# An antibody Fv against a GntR family regulator

A tyrosine near the end of a helix marked the site, in a nonpolar patch edged by lysines and acidic residues. The target was a DNA-binding GntR family transcriptional regulator from Actinomycetota, possibly a single domain of it. All structures and binding effects described here were computed, and none was measured.

Target: MPATPIYQQIMADIRTKIANGDLKPGDKLPSISELTVAYNCSAEPVKMAIRMLNTLGELQGHQGRGVYVPTGSAPRSRPQAM

Starting Fv: VH: EVKLLESGPGLVQPSQTLSLTCTVSGFSLETHGVSWVRQPPGKGLEWIAAIFIGGNKSYNSALKSRLSINRDTSKSQVFLKMNSLQTEDTAIYFCTRAFFAPSIDYWGPGTMVTVSS VL: DIQMTQSPPSLSASLGDKVTITCQASQDIDDRLAWYQQKPGKAPRQLIRYADELSLGTPSRFSGSGSGRDFSFSISNVASEDIASYYCLQYHHLSTFGAGTKLEIK

A model of the two together, with the target as the first chain:
């Protein structure tokens, strides 16, 4: 039986942490570098997992700010002054 | 419920090897890392080592030559060994859960290790 | 390695005071800083992660701020149950605790 690809293991782990509340809406994910250390893998499976979760709407990438758990709002860097 | 429980010898003599076991429940070693932190009596906290969900290990640079961390994921156990004990290694040793990398979210109650002749 | 300079080493406060503890990193750690409370004879518990995010069960009178190298932790309306030692932890590269701050109520 072939082993589950590393990127799928990373996806499953992040989903579990969101479901358990270990990652809350609006939380910033660790960097690619931090995740490669945690999962003991190269950068490519980490990037793949994040890209797939972003495509599914389960994570949000924001230019210049990192990757976040969605809140239903767009936390881009310059909200209009309120 | 997340729990971590340390077990070890209590009293050891200088130059001997310390062996500590952390038994975890309420989470899998395949989904969270474990680290060790120690605290000499009356002093501050010192991070010692971690083993991550993928099996990668990291060690406090000053202690690295004397440390070994390992795990048995099927038994939900993490093991710490420290060689060449000195009296300065007397401390409470805590087993902790790592939240991504070495950020610590849960602590065991700790186990006292006394290094004395 | 990253050193953490925590100050002050001890603090004496009256009930209802606001107190502030600081940690300075020897290099940029982004927001990878957590704060821990340790009551006498007990294991520490996490109060704050990512510099300013309250961990589950942390009262709102606790707060954190900072990024880069300079971080602050504050307790507003200090209560008798806040008697403890407080530690910062950087987790950007390996992990390093600050030396701790002992809070006493006078």
């Amino acid at each position: 039986m072939p082993a589950t690809p590393i990127y799928q293991q990373i996806m499953a782990d992040i989903r579990t942490k969101i479901a358990n509340g270990d990652l809350k809406p609006g939380d910033k994910l660790p960097s690619i570098s931090e995740l490669t250390v945690a999962y003991n893998c190269s950068a490519e499976p980490v990037k793949m997992a994040i890209r797939m979760l972003n495509t599914l709407g389960e994570l949000q990438g924001h230019q210049g700010r990192g990757v976040y758990v969605p809140t239903g709002s767009a936390p881009r860097s310059r909200p209009q002054a309120m | 419920e997340v729990k971590l429980l340390e077990s070890g010898p209590g009293l050891v003599q200088p130059s001997q090897t310390l062996s500590l076991t952390c038994t975890v429940s309420g989470f899998s070693l395949e989904t969270h890392g474990v680290s060790w932190v120690r605290q000499p009596p009356g002093k501050g906290l010192e991070w010692i080592a971690a083993i991550f969900i993928g099996g990668n290990k990291s060690y406090n640079s000053a202690l690295k030559s004397r440390l070994s961390i390992n795990r048995d994921t099927s038994k939900s156990q993490v093991f710490l060994k420290m060689n060449s004990l000195q009296t300065e290694d007397t401390a409470i040793y805590f087993c902790t859960r790592a939240f991504f990398a070495p950020s610590i979210d849960y602590w065991g109650p700790g186990t006292m290790v006394t290094v004395s002749s | 390695d990253i050193q953490m300079t925590q100050s002050p080493p001890s603090l004496s406060a009256s009930l209802g005071d606001k107190v502030t503890i600081t940690c300075q990193a020897s290099q940029d750690i982004d927001d990878r800083l957590a704060w821990y409370q340790q009551k006498p004879g007990k294991a520490p518990r996490q109060l704050i992660r990512y510099a300013d995010e309250l961990s589950l069960g942390t009262p709102s009178r606790f707060s954190g701020s900072g990024s880069g190298r300079d971080f602050s932790f504050s307790i507003s309306n200090v209560a008798s149950e806040d008697i403890a030692s407080y530690y910062c932890l950087q987790y950007h590269h390996l992990s390093t605790f600050g030396a701790g701050t002992k809070l006493e109520i006078k």

Numbering is sequential along each chain. Binder residues carry VH or VL, and unprefixed residues belong to the target.

At the start, VH F100 in CDR-H3 lay against that tyrosine, Y39, along with K17, L23, P30 and L35. CDR-H2 covered V37 through N40, while VL faced D27, K28 and E34.

## VH F99W + VL D31W + VL R32T + VL Y50W

VH F99 had rested on D22 and L23. Around K28, VL D31 made glancing contact, VL Y50 hydrogen-bonded to the backbone, and VL R32 lay close while pairing with E34.

The predicted binding call was a loss, and the starting design remained the current lead. The mutant could not be placed reliably, so no contacts explained the result.

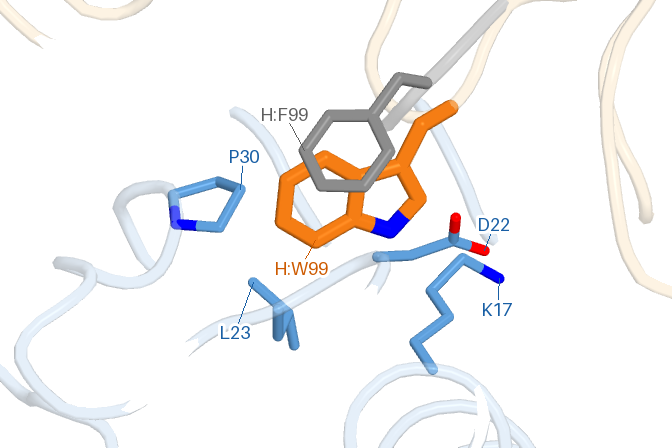
VH F99W is overlaid on the earlier pose near K17, D22, L23 and P30, with the old side chain gray, the new one orange and target residues blue. Here and below, any dashes link polar atoms that lie close in one sampled model; the text follows the consensus of the predictions, so the two can differ.

## VH F99Y + VH P102F

In CDR-H3, VH F99 touched D22 and L23, while VH P102 had no lasting contact.

Predicted engagement was greatly enhanced, and this mutant became the current lead. VH Y99 lay on L23 and P30, VH F102 reached V37, and VH A101 met E34 and V37, though VH G54 lost its hydrogen bond to N40. Broader nonpolar coverage probably explained the pair's gain.

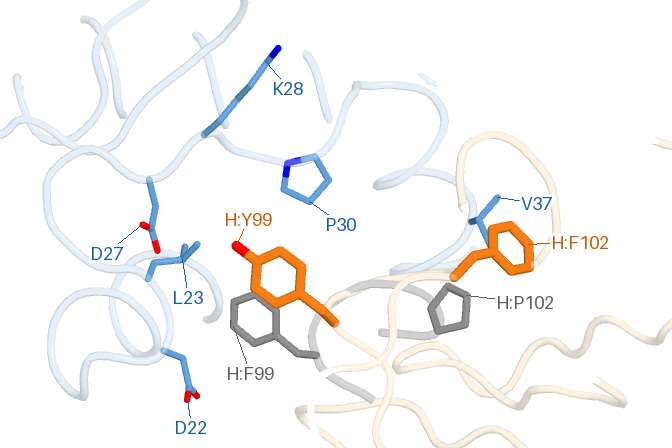
VH F99Y + VH P102F are shown with D22, L23, D27, K28, P30 and V37.

## VH G54K + VL S55M

VH G54 in CDR-H2 shared a backbone hydrogen bond with A38. VL S55 had no steady partner.

The mutant was predicted to outperform the current lead and replaced it. VH K54 hydrogen-bonded to Q9 and lay along Y39 and N40, although its neighbours lost contacts with A38. Since VL M55 remained unengaged, lysine's reach was the likelier cause.

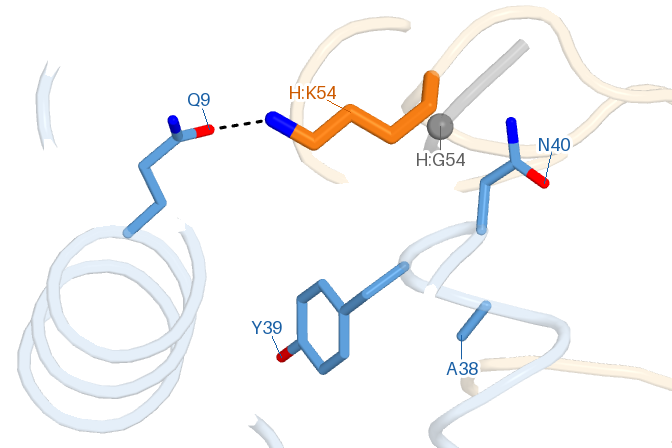
VH G54K is shown with Q9, A38, Y39 and N40.

## VL Y50Q + VL Y91K

VL Y50 in CDR-L2 leaned on K28 and hydrogen-bonded to the K28 and L29 backbone. VL Y91 in CDR-L3 grazed E34.

The computed call was a loss, and both mutations were dropped. VL Q50 only brushed K28 and L29, and VL K91 formed no salt bridge with E34. Losing the ring against K28 may have mattered.

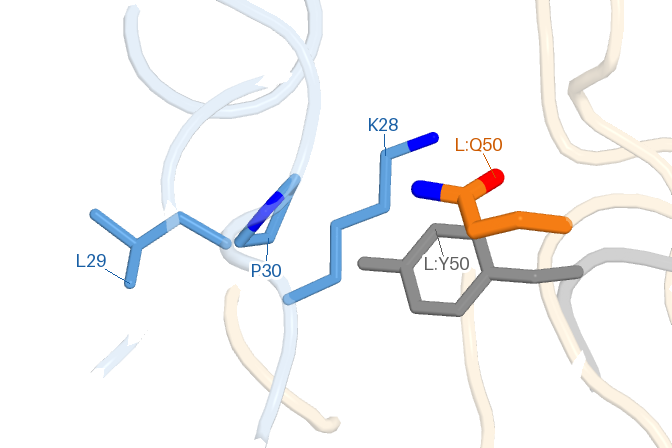
VL Y50Q is shown with K28, L29 and P30.

## VH I53M + VL D31K + VL R49N + VL E53Y

VH I53 touched Y39. VL D31 formed a salt bridge with K28, as framework residue VL R49 did with D27, and VL E53 sat near the like-charged D27.

Modelled engagement was impaired, so the current lead stood. VH M53 contacted A38 and Y39, and VL Y53 hydrogen-bonded to D27, but the salt bridges vanished, as did the VL Y50 bond to K28. Together these losses probably outweighed the additions.

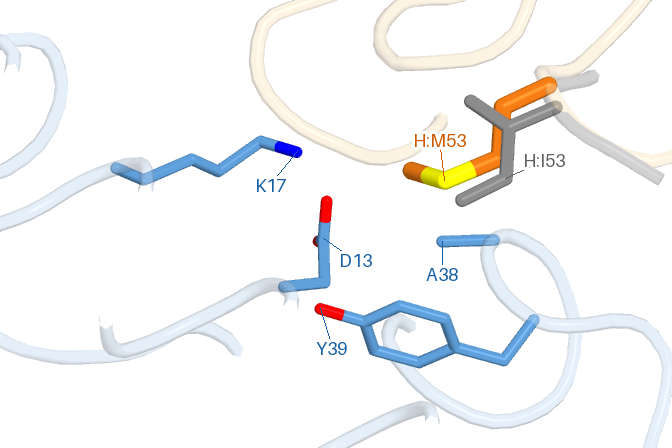
VH I53M is shown with D13, K17, A38 and Y39.

## VH I53V + VL R49A + VL Y50F + VL Y91M

The original residues met Y39, D27, the K28–L29 segment and, faintly, E34, respectively.

This mutant performed worse than the current lead in prediction and was discarded. VH V53 scarcely reached Y39, VL A49 released D27, VL F50 kept its packing without hydrogen bonds, and VL M91 grazed E34. Several small losses may have accumulated.

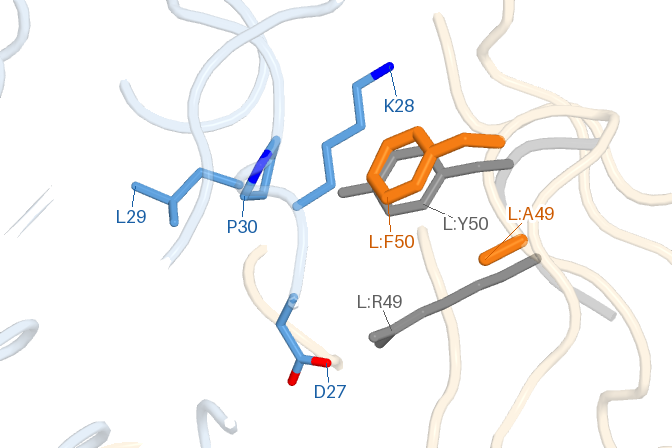
VL Y50F + VL R49A are shown with D27, K28, L29 and P30.

## VH N56Y + VH R97Y

VH N56 in CDR-H2 hydrogen-bonded to the V37 backbone and rested on N40. VH R97 in CDR-H3 lightly touched D22.

The predicted call was a large loss, and neither mutation was kept. No dependable pose emerged, leaving it unclear whether ring bulk or lost polar contacts were responsible.

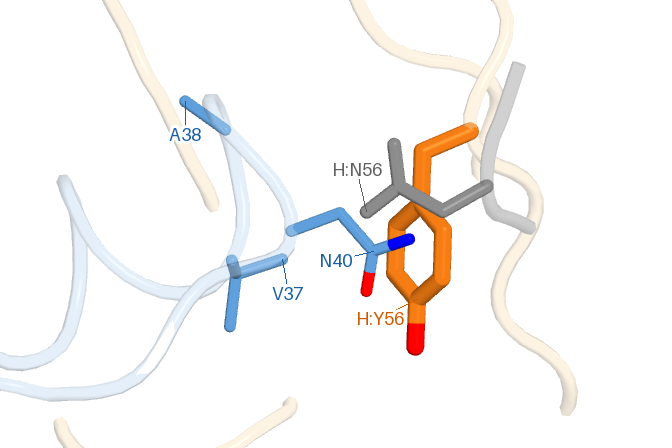
VH N56Y is shown with V37, A38 and N40.

## VH F102V + VL R32H

VH F102 covered V37. VL R32 in CDR-L1 lay against E34 in a salt bridge, close to K28.

Predicted engagement was severely impaired, and the current lead stayed. VH V102 lost steady contact and VH F100 left A38, while VL H32 touched E34 and hydrogen-bonded to S31 without a salt bridge. Valine was plausibly too short, though the mutations were not separated.

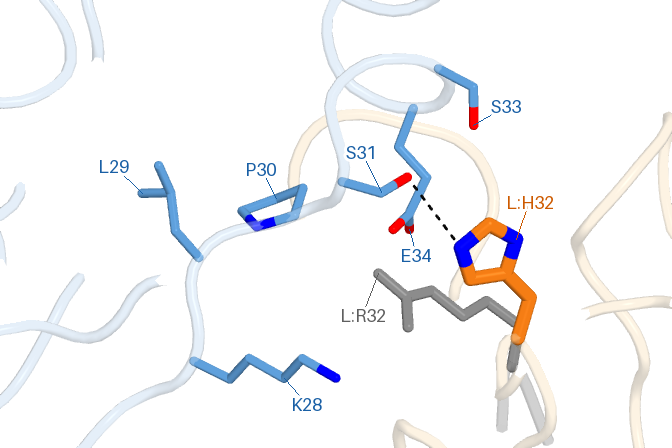
VL R32H is shown with K28, S31, S33 and E34.

## VH T31G + VH S103N + VH D105E + VL H93S

Only VH T31, in CDR-H1, had a steady contact: a backbone hydrogen bond to K17.

The mutant was predicted to perform better and became the current lead. VH G31 kept that bond, and the other new residues remained unengaged. Elsewhere, VH H32 hydrogen-bonded to D22, and VH F52 and VH I53 regained their packing and backbone bond, respectively, with A38. The benefit seemed indirect, perhaps through loop shape.

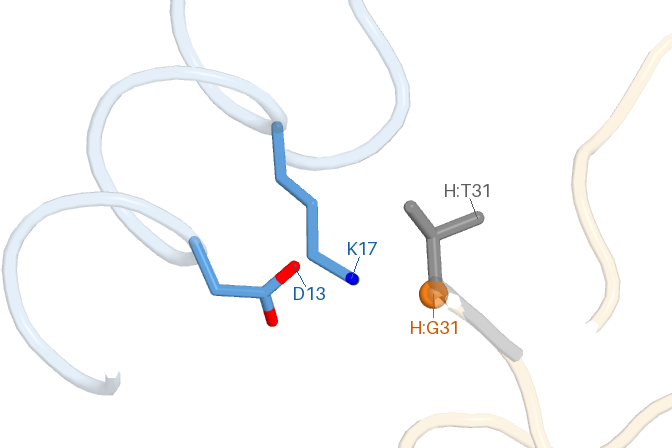
VH T31G is shown with D13 and K17.

## VH G31I + VL R49G

VH G31 bonded to K17 through its backbone, and VL R49 paired with D27.

The computed call was essentially no change, and the current lead was retained. VH I31 added packing against D13 and K17, while the VL salt bridges to D27 and E34 disappeared. Either the effects cancelled or those bridges contributed little.

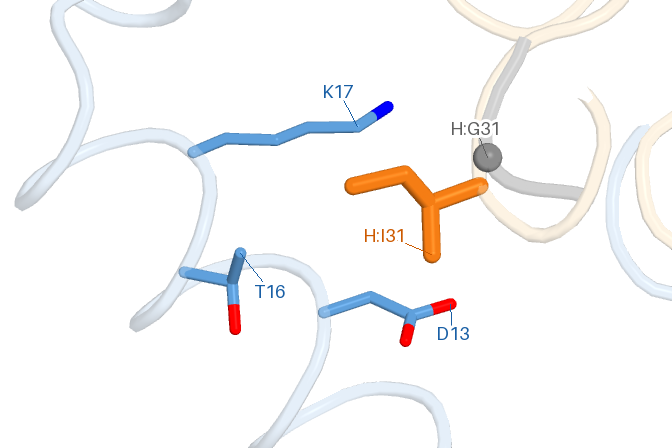
VH G31I is shown with D13, T16 and K17.

## VH I53L + VL Y50F

VH I53 touched A38 and Y39, with a backbone bond to A38. VL Y50 lay on K28 and bonded to the K28–L29 backbone.

Predicted engagement was roughly preserved, but the mutations were not adopted. VH L53 kept Y39 and VL F50 kept K28, both without hydrogen bonds. Packing apparently mattered more at these positions.

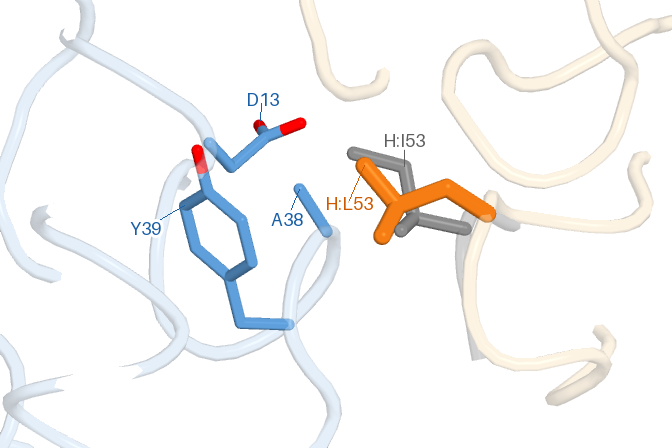
VH I53L is shown with D13, A38 and Y39.

## VH G31T + VH R97F + VH A101R + VL Y91R

VH G31 bonded to K17, and VH R97 now formed a salt bridge with D22. VH A101 rested on E34, which VL Y91 grazed.

The mutant was predicted to perform far worse than the current lead and was dropped. Without a reliable pose, the lost bridge and crowding by arginines near E34 remained conjectures.

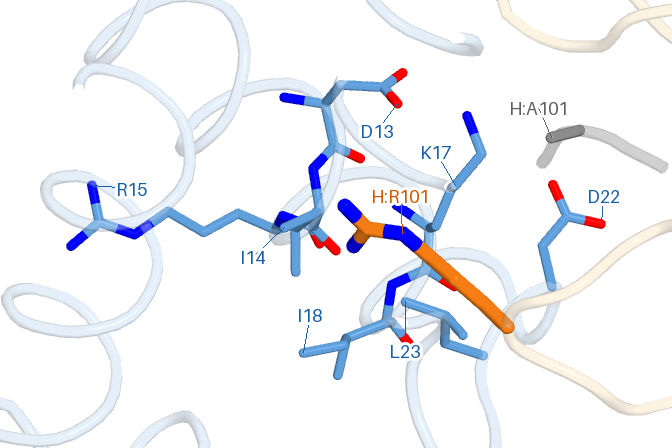
VH A101R is overlaid on the earlier pose, with D13, K17, D22 and L23 among the residues drawn.

## VH S58A + VH Y99F

VH S58 in CDR-H2 had no steady partner. VH Y99 lay on L23 and P30 and hydrogen-bonded to the K28 backbone.

The predicted call was little change, and the current lead stood. VH F99 kept the packing, so the hydroxyl appeared dispensable. This hinted that VH P102F had supplied much of the earlier large gain.

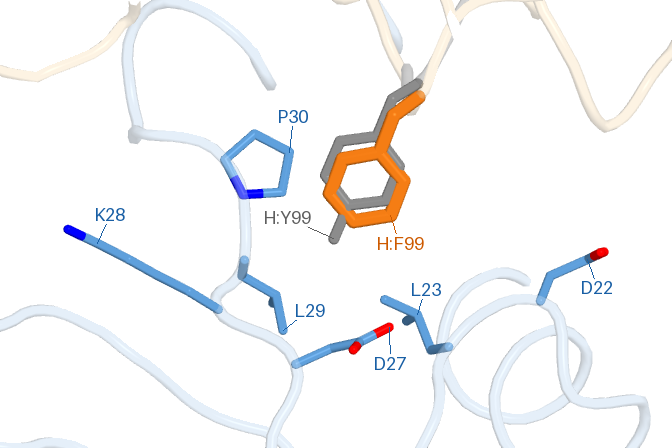
VH Y99F is shown with L23, K28 and P30.

## VH E30T + VH A101G

VH E30 in CDR-H1 made no lasting contact, while VH A101 touched E34.

Modelled engagement was largely preserved, and the current lead remained. Neither new residue held the target, but VH F102 extended onto E34, perhaps compensating for the missing methyl group.

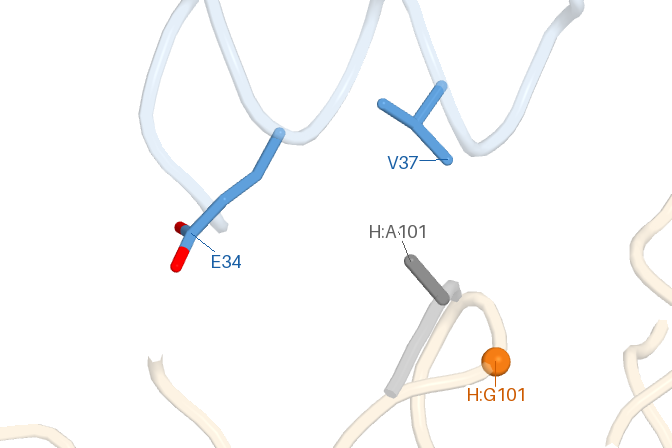
VH A101G is shown with E34 and V37.

## VH F100I + VL Y50K

VH F100 spanned K17, L23, P30, L35 and Y39, and VL Y50 held K28 and L29.

In prediction, the mutant fell far below the current lead and was discarded. VH I100 retained only K17 and P30, VL K50 merely brushed K28, and hydrogen bonds to A38 and K28 were lost elsewhere. Isoleucine probably underfilled the patch, and the new lysine may have been repelled by K28.

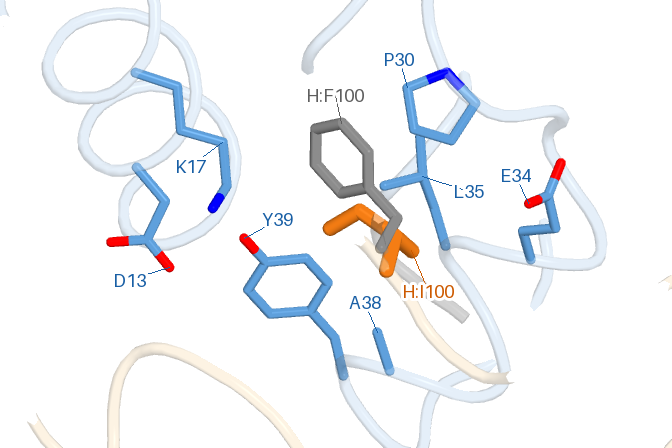
VH F100I is shown with K17, P30, L35 and Y39.

## The final design

The best design carried VH T31G + VH G54K + VH F99Y + VH P102F + VH S103N + VH D105E + VL S55M + VL H93S. It was predicted to bind far better than the start, with a confidently modelled interface.

Final Fv: VH: EVKLLESGPGLVQPSQTLSLTCTVSGFSLEGHGVSWVRQPPGKGLEWIAAIFIKGNKSYNSALKSRLSINRDTSKSQVFLKMNSLQTEDTAIYFCTRAYFAFNIEYWGPGTMVTVSS VL: DIQMTQSPPSLSASLGDKVTITCQASQDIDDRLAWYQQKPGKAPRQLIRYADELMLGTPSRFSGSGSGRDFSFSISNVASEDIASYYCLQYHSLSTFGAGTKLEIK

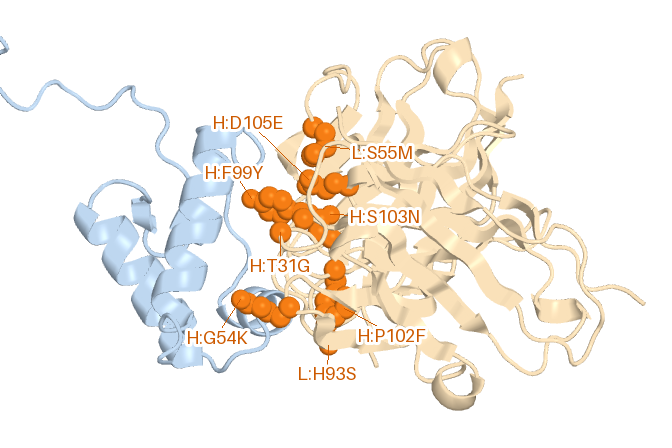
The final complex shows the target in pale blue and the binder in pale orange, with side chains that differ from the start as orange spheres.

## What the target wanted

The predictions favored aromatic rings in CDR-H3: phenylalanine or tyrosine at VH 99 over L23 and P30, VH F100 in the patch beside Y39, and VH F102 over V37. Around these, they favored VH K54 reaching Q9, VH N56 at the V37 backbone, VH R97 opposite D22, and isoleucine or leucine at VH 53. K28 was best served by tyrosine or phenylalanine at VL 50, with acidic VL D31 nearby. VH 31 tolerated different side chains, and several hydrogen bonds appeared expendable.

The predictions disfavored mutants that shrank VH F100 or VH F102, put rings at VH 56 or VH 97, gave VL 50 a flexible polar side chain, or added positive charge near K28 or E34. Because every mutation came with others, these preferences remained inferences from combinations.